Mutations in a nanobody designed against a bacterial four helix bundle protein

The target was a bacterial four helix bundle protein, or possibly one domain of it.

Target sequence: MMSASEQGVSEVALRSHRDLKVWQIALDMTETLYRTTADWPKSEQYGLVSQVRRAAVSVPANIAEGAGRRTSGEFAHFIGIARGSLAELETLLIIARRLGYIEEPSFRAIMDDLFELGRMTTGLLKSLSERR

Starting nanobody sequence, numbered sequentially like the target rather than by antibody convention: QVQLVETGGGLVQPGGSLRLSCTASGFTLRYYSMNWVRQAPGKGLEWLSSISMRGGTTTYADSVKGRFTISRDNAKNTLYLQMNSLQPDDTAVYFCARDSEYYINSGFAYWGQGTQVTVSS

All structures and mutation effects were computed predictions, not measurements.

The first candidate combined G55R in CDR2 with Y102L in CDR3. Neither original residue had assignable contacts, because the starting nanobody could not be placed reliably on the target. This candidate was predicted to bind far more strongly, and both mutations were kept. R55 formed a salt bridge with target D28, while L102 packed against target L124 and made a backbone-to-backbone hydrogen bond with target K21. Charge pairing, hydrophobic fit or both may have helped.

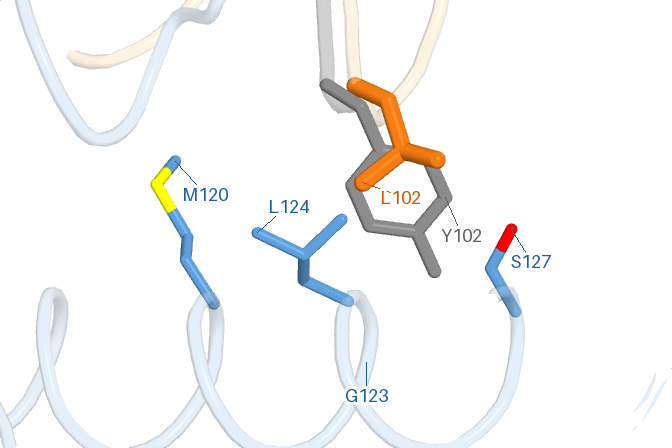
Y102L is shown near target M120, G123, L124 and S127, with the old side chain gray, the new one orange and target residues blue. Only one of the repeated predictions is pictured each time, with dashes for its possible hydrogen bonds; the text goes by what most predictions agree on, which may be fewer bonds.

M53I and Y103I replaced a methionine lying against target K21 and Q24 and a tyrosine resting on target R15, D19 and L20. The predicted effect was strongly unfavorable. The binder shifted, I53 only grazed the target, I103 retained just D19, and binder Y31 lost a backbone hydrogen bond to target K21. The shorter, branched isoleucines may have lacked the necessary reach.

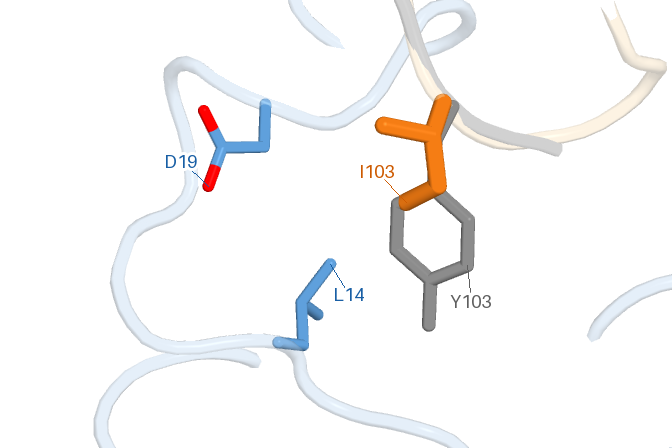
Y103I is shown near target L14 and D19, with the earlier binder superimposed on the new pose.

Y32L and R55Y altered a CDR1 tyrosine packed against target K21 and the arginine paired with target D28. Together they severely impaired predicted binding. No reliable complex emerged, so the loss of the ring could not be weighed against the loss of the charge.

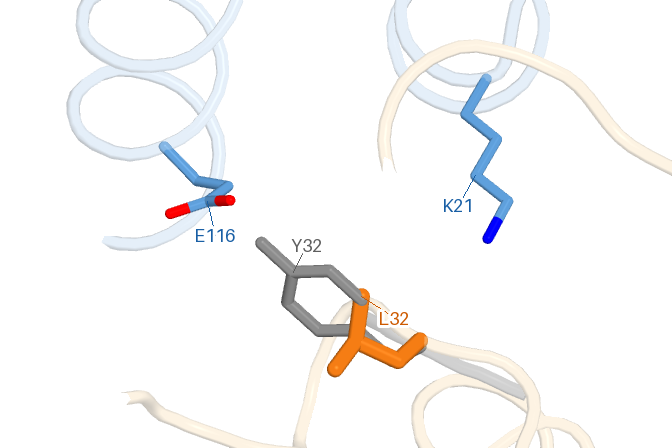
Y32L is shown with target K21 and E116.

Y31H was paired with I104R. Binder Y31 had packed against target I25 and E116 and hydrogen-bonded to K21 and D113; binder I104 had lain against target D19 and K21, bonding backbone to backbone with D19. This candidate was expected to bind far more weakly than the best design so far. Its placement was uncertain, perhaps because histidine lacked tyrosine's reach or arginine was repelled by target K21.

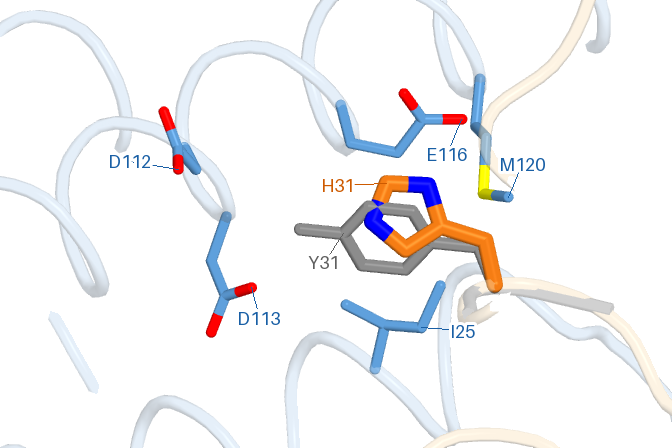
Y31H is superimposed on the earlier pose, beside target I25, D112, D113, E116 and M120.

S100G removed a CDR3 side chain that only brushed target K21. The computed effect was favorable, and the mutation was carried forward. The G100 backbone hydrogen-bonded to K21, although packing was lost between binder Y32 and target K21 and between binder M53 and target Q24. Glycine's flexibility probably let the backbone turn toward the lysine.

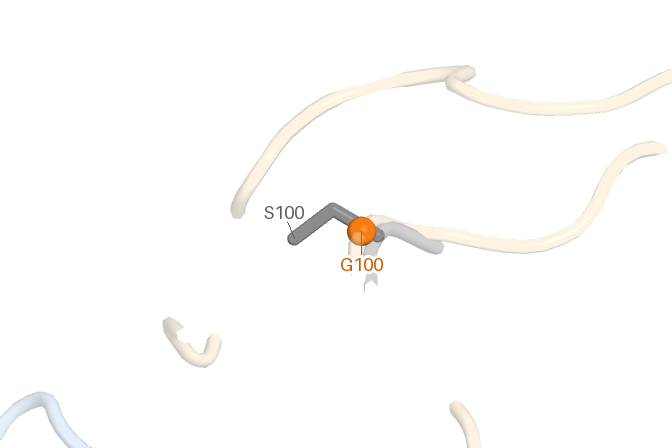
S100G is shown, with no target residue near enough to draw.

R55K exchanged an arginine, by then only lightly touching target D28, for another cation. It had essentially no effect on predicted binding and was not retained. K55 made no stable contact, while binder Y32 gained packing against target M120. The arginine apparently contributed little here that lysine could not.

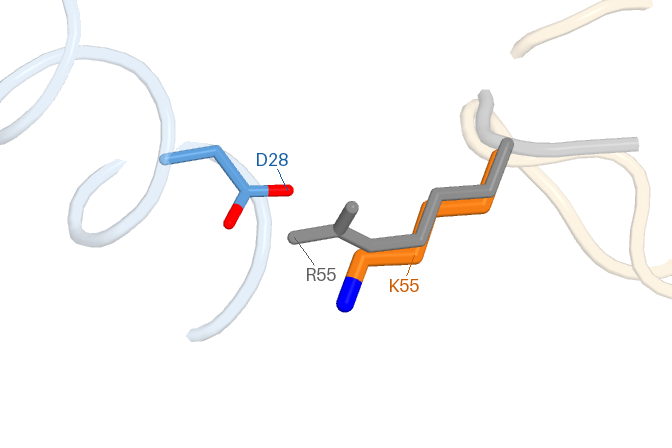
R55K is shown with target D28.

Y32G and G107I changed a tyrosine now hydrogen-bonded to target R119 and a CDR3 glycine with no persistent target contact. Modelled binding was far weaker than for the best design so far, with no dependable pose. Removing the ring may have left a cavity, or isoleucine may have distorted CDR3.

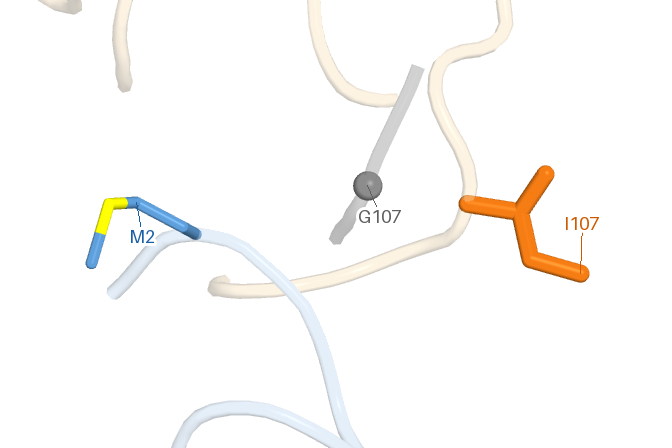
G107I is superimposed on the earlier pose, near target M2.

Y31R and Y32H replaced adjacent tyrosines, the first touching target I25, D113 and E116 and the second bonded to target R119. The prediction was strongly unfavorable. R31 formed salt bridges with target D113 and E116, and H32 hydrogen-bonded to target K21, but the binder moved. Salt bridges from binder R30 and R54 to target D113, and from binder E101 to target R119, disappeared, suggesting that the new charge pairs displaced existing ones.

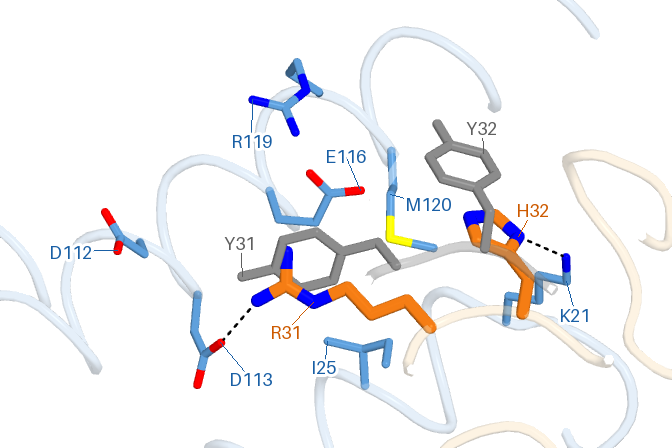
Y31R and Y32H are shown with target K21, I25, D113, E116 and R119.

N105D placed a negative charge at a CDR3 position that had rested against target M1. It left predicted binding about the same and was not adopted. D105 had no stable target partner, implying that the M1 contact mattered little.

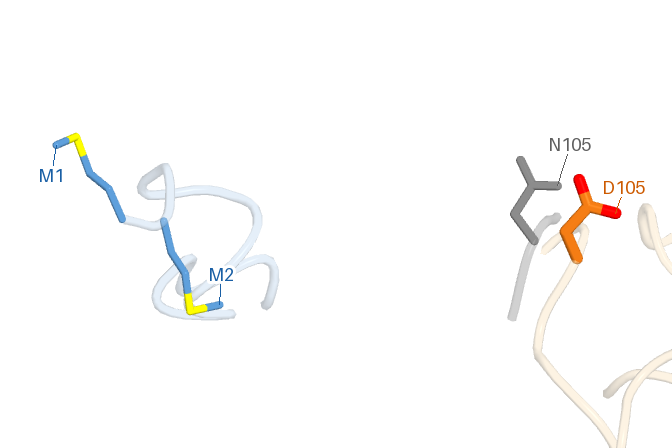
N105D is shown with target M1 and M2.

I104D replaced the isoleucine that packed against target D19 and K21 and paired with the D19 backbone. The candidate was predicted to bind much more weakly than the best design so far and could not be placed with confidence. Aspartate probably sacrificed nonpolar packing and repelled D19. A need for hydrophobic bulk would also fit the earlier candidate containing I104R.

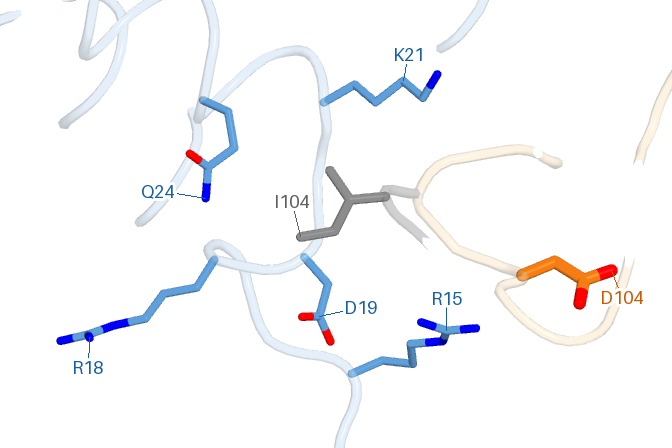
I104D is superimposed on the earlier pose, among target R15, R18, D19, K21 and Q24.

Y32H was next combined with R54M. Binder Y32 had bonded to target R119, while R54 had packed against target I25 and formed salt bridges with D28 and D113. The predicted effect was favorable, and both mutations were kept. H32 hydrogen-bonded to target K21, and M54 lay against target I25 and D28. Binder Y31 gained packing against target D113 and I104 gained a backbone hydrogen bond to target R15, although binder R98 approached the like-charged target K21. Packing may have mattered more than charge at position 54, but neither mutation was tested alone.

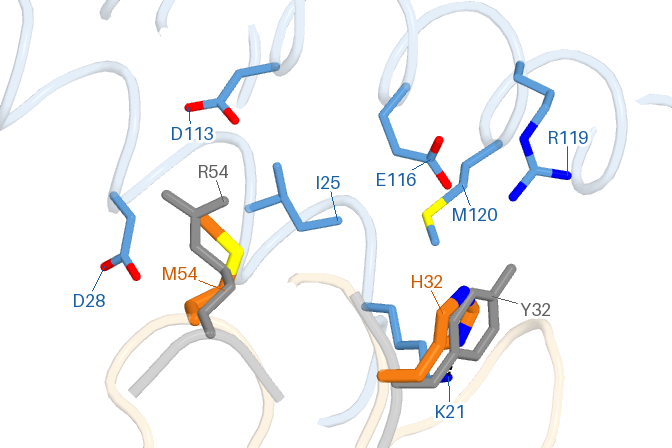
R54M and Y32H are shown with target K21, I25, D28, D113 and R119.

Y31K and G107L altered the tyrosine contacting target I25, D113 and E116 and a glycine whose backbone now bonded to target Q7. Introducing them greatly impaired modelled binding and left no reliable complex. Lysine may have been a poor substitute for the ring, or leucine may have crowded the loop.

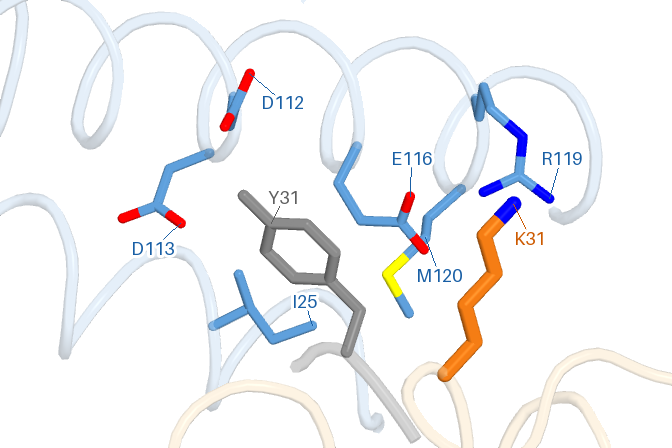
Y31K is shown with target I25, D112, D113, E116, R119 and M120.

H32W enlarged the residue hydrogen-bonded to target K21. Expected binding was far weaker than for the best design so far. W32 merely packed against K21, and binder G100 also lost its bond to that lysine, although the Y31 backbone gained one. The bulky indole probably disrupted the polar network around K21.

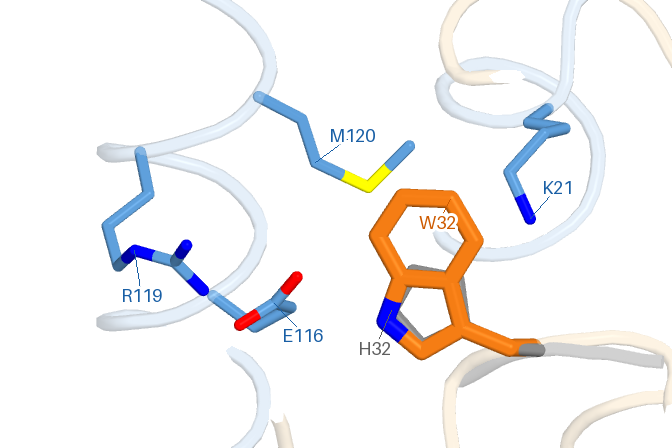
H32W is shown with target K21, E116, R119 and M120.

R30E and R55H replaced arginines that formed salt bridges with target D113 and E31, respectively. The computed effect was highly unfavorable, and no pose could be assigned confidently. Glutamate may have repelled D113, and a mostly neutral histidine would pair poorly with target E31, but their contributions were not separated.

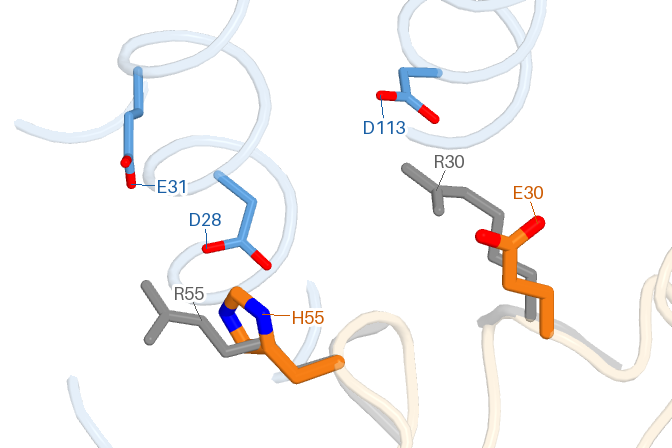
R55H and R30E are superimposed on the earlier pose, near target D28, E31 and D113.

Y31R alone replaced the tyrosine that packed against target I25, D113 and E116 and hydrogen-bonded to the D113 side chain and backbone. It sharply impaired predicted binding. R31 again formed salt bridges with target D113 and E116 and also bonded to the D112 backbone, but the binder shifted and I104 lost its bond to target R15. Tyrosine's shape apparently suited this acidic site better than a positive charge did, which could also explain the earlier result for Y31R with Y32H.

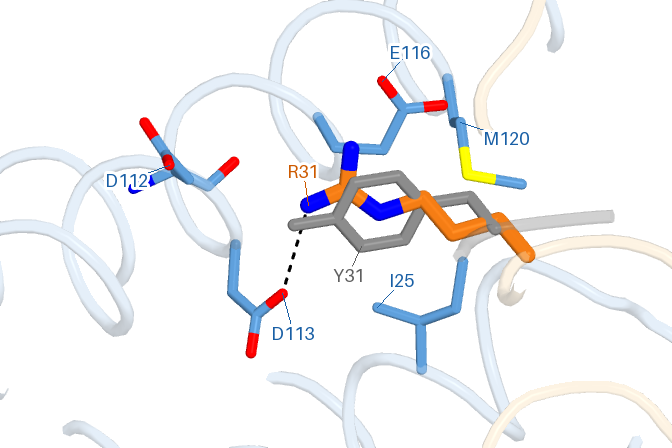
Y31R is shown with target I25, D112, D113, E116 and M120.

H32L and Y103W changed the histidine bonded to target K21 and the tyrosine covering target R15, D19 and L20. This candidate was predicted to bind far more weakly than the best design so far. L32 touched K21 without a hydrogen bond, while W103 kept the tyrosine's partners. Binder L102 traded target L124 for L20, and I104 lost its bond to target R15. Lost polarity at 32, displacement of CDR3 by the larger ring, or both may have been responsible.

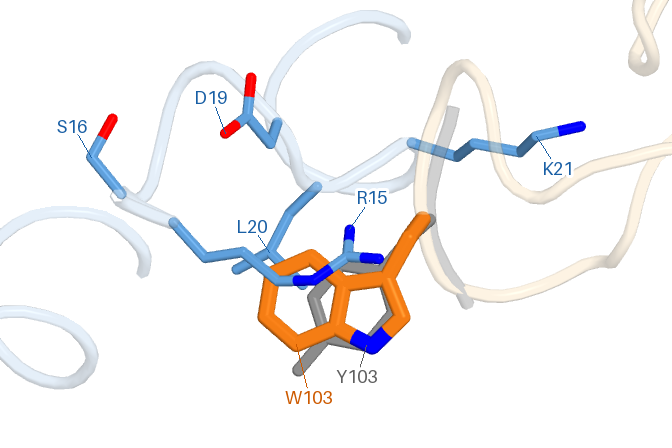
Y103W is shown with target R15, S16, D19, L20 and K21.

The best design overall carried Y32H, R54M, G55R, S100G and Y102L. It had a confidently modelled interface and was predicted to bind far more strongly than the starting nanobody.

Final sequence: QVQLVETGGGLVQPGGSLRLSCTASGFTLRYHSMNWVRQAPGKGLEWLSSISMMRGTTTYADSVKGRFTISRDNAKNTLYLQMNSLQPDDTAVYFCARDGELYINSGFAYWGQGTQVTVSS

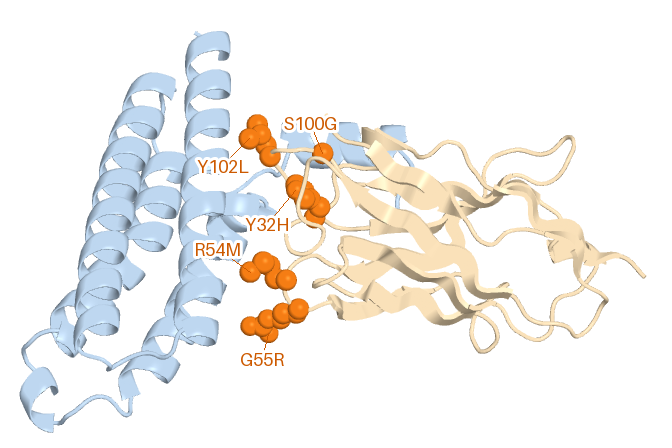
The final complex is shown with the target pale blue, the binder pale orange and the mutated side chains as orange spheres.

The predictions favored a binder that surrounded target K21 with polar partners: H32, a salt bridge from D99, and the backbones of G100 and L102. Beside these, binder L102, Y103 and a hydrophobic I104 supplied packing against target L124, R15, D19, L20 and K21. Along the acidic surface, the preferred arrangement was tyrosine at binder position 31, arginines at 30 and 55 facing target D113 and E31, and methionines at 53 and 54 against target I25, although several of these preferences rested on paired mutations. R55K and N105D were tolerated when tried. The predictions argued most directly against arginine at 31, tryptophan at 32 and aspartate at 104, and less certainly against bulky residues at 107. New salt bridges were not favored when they came with a shifted pose and the loss of established contacts.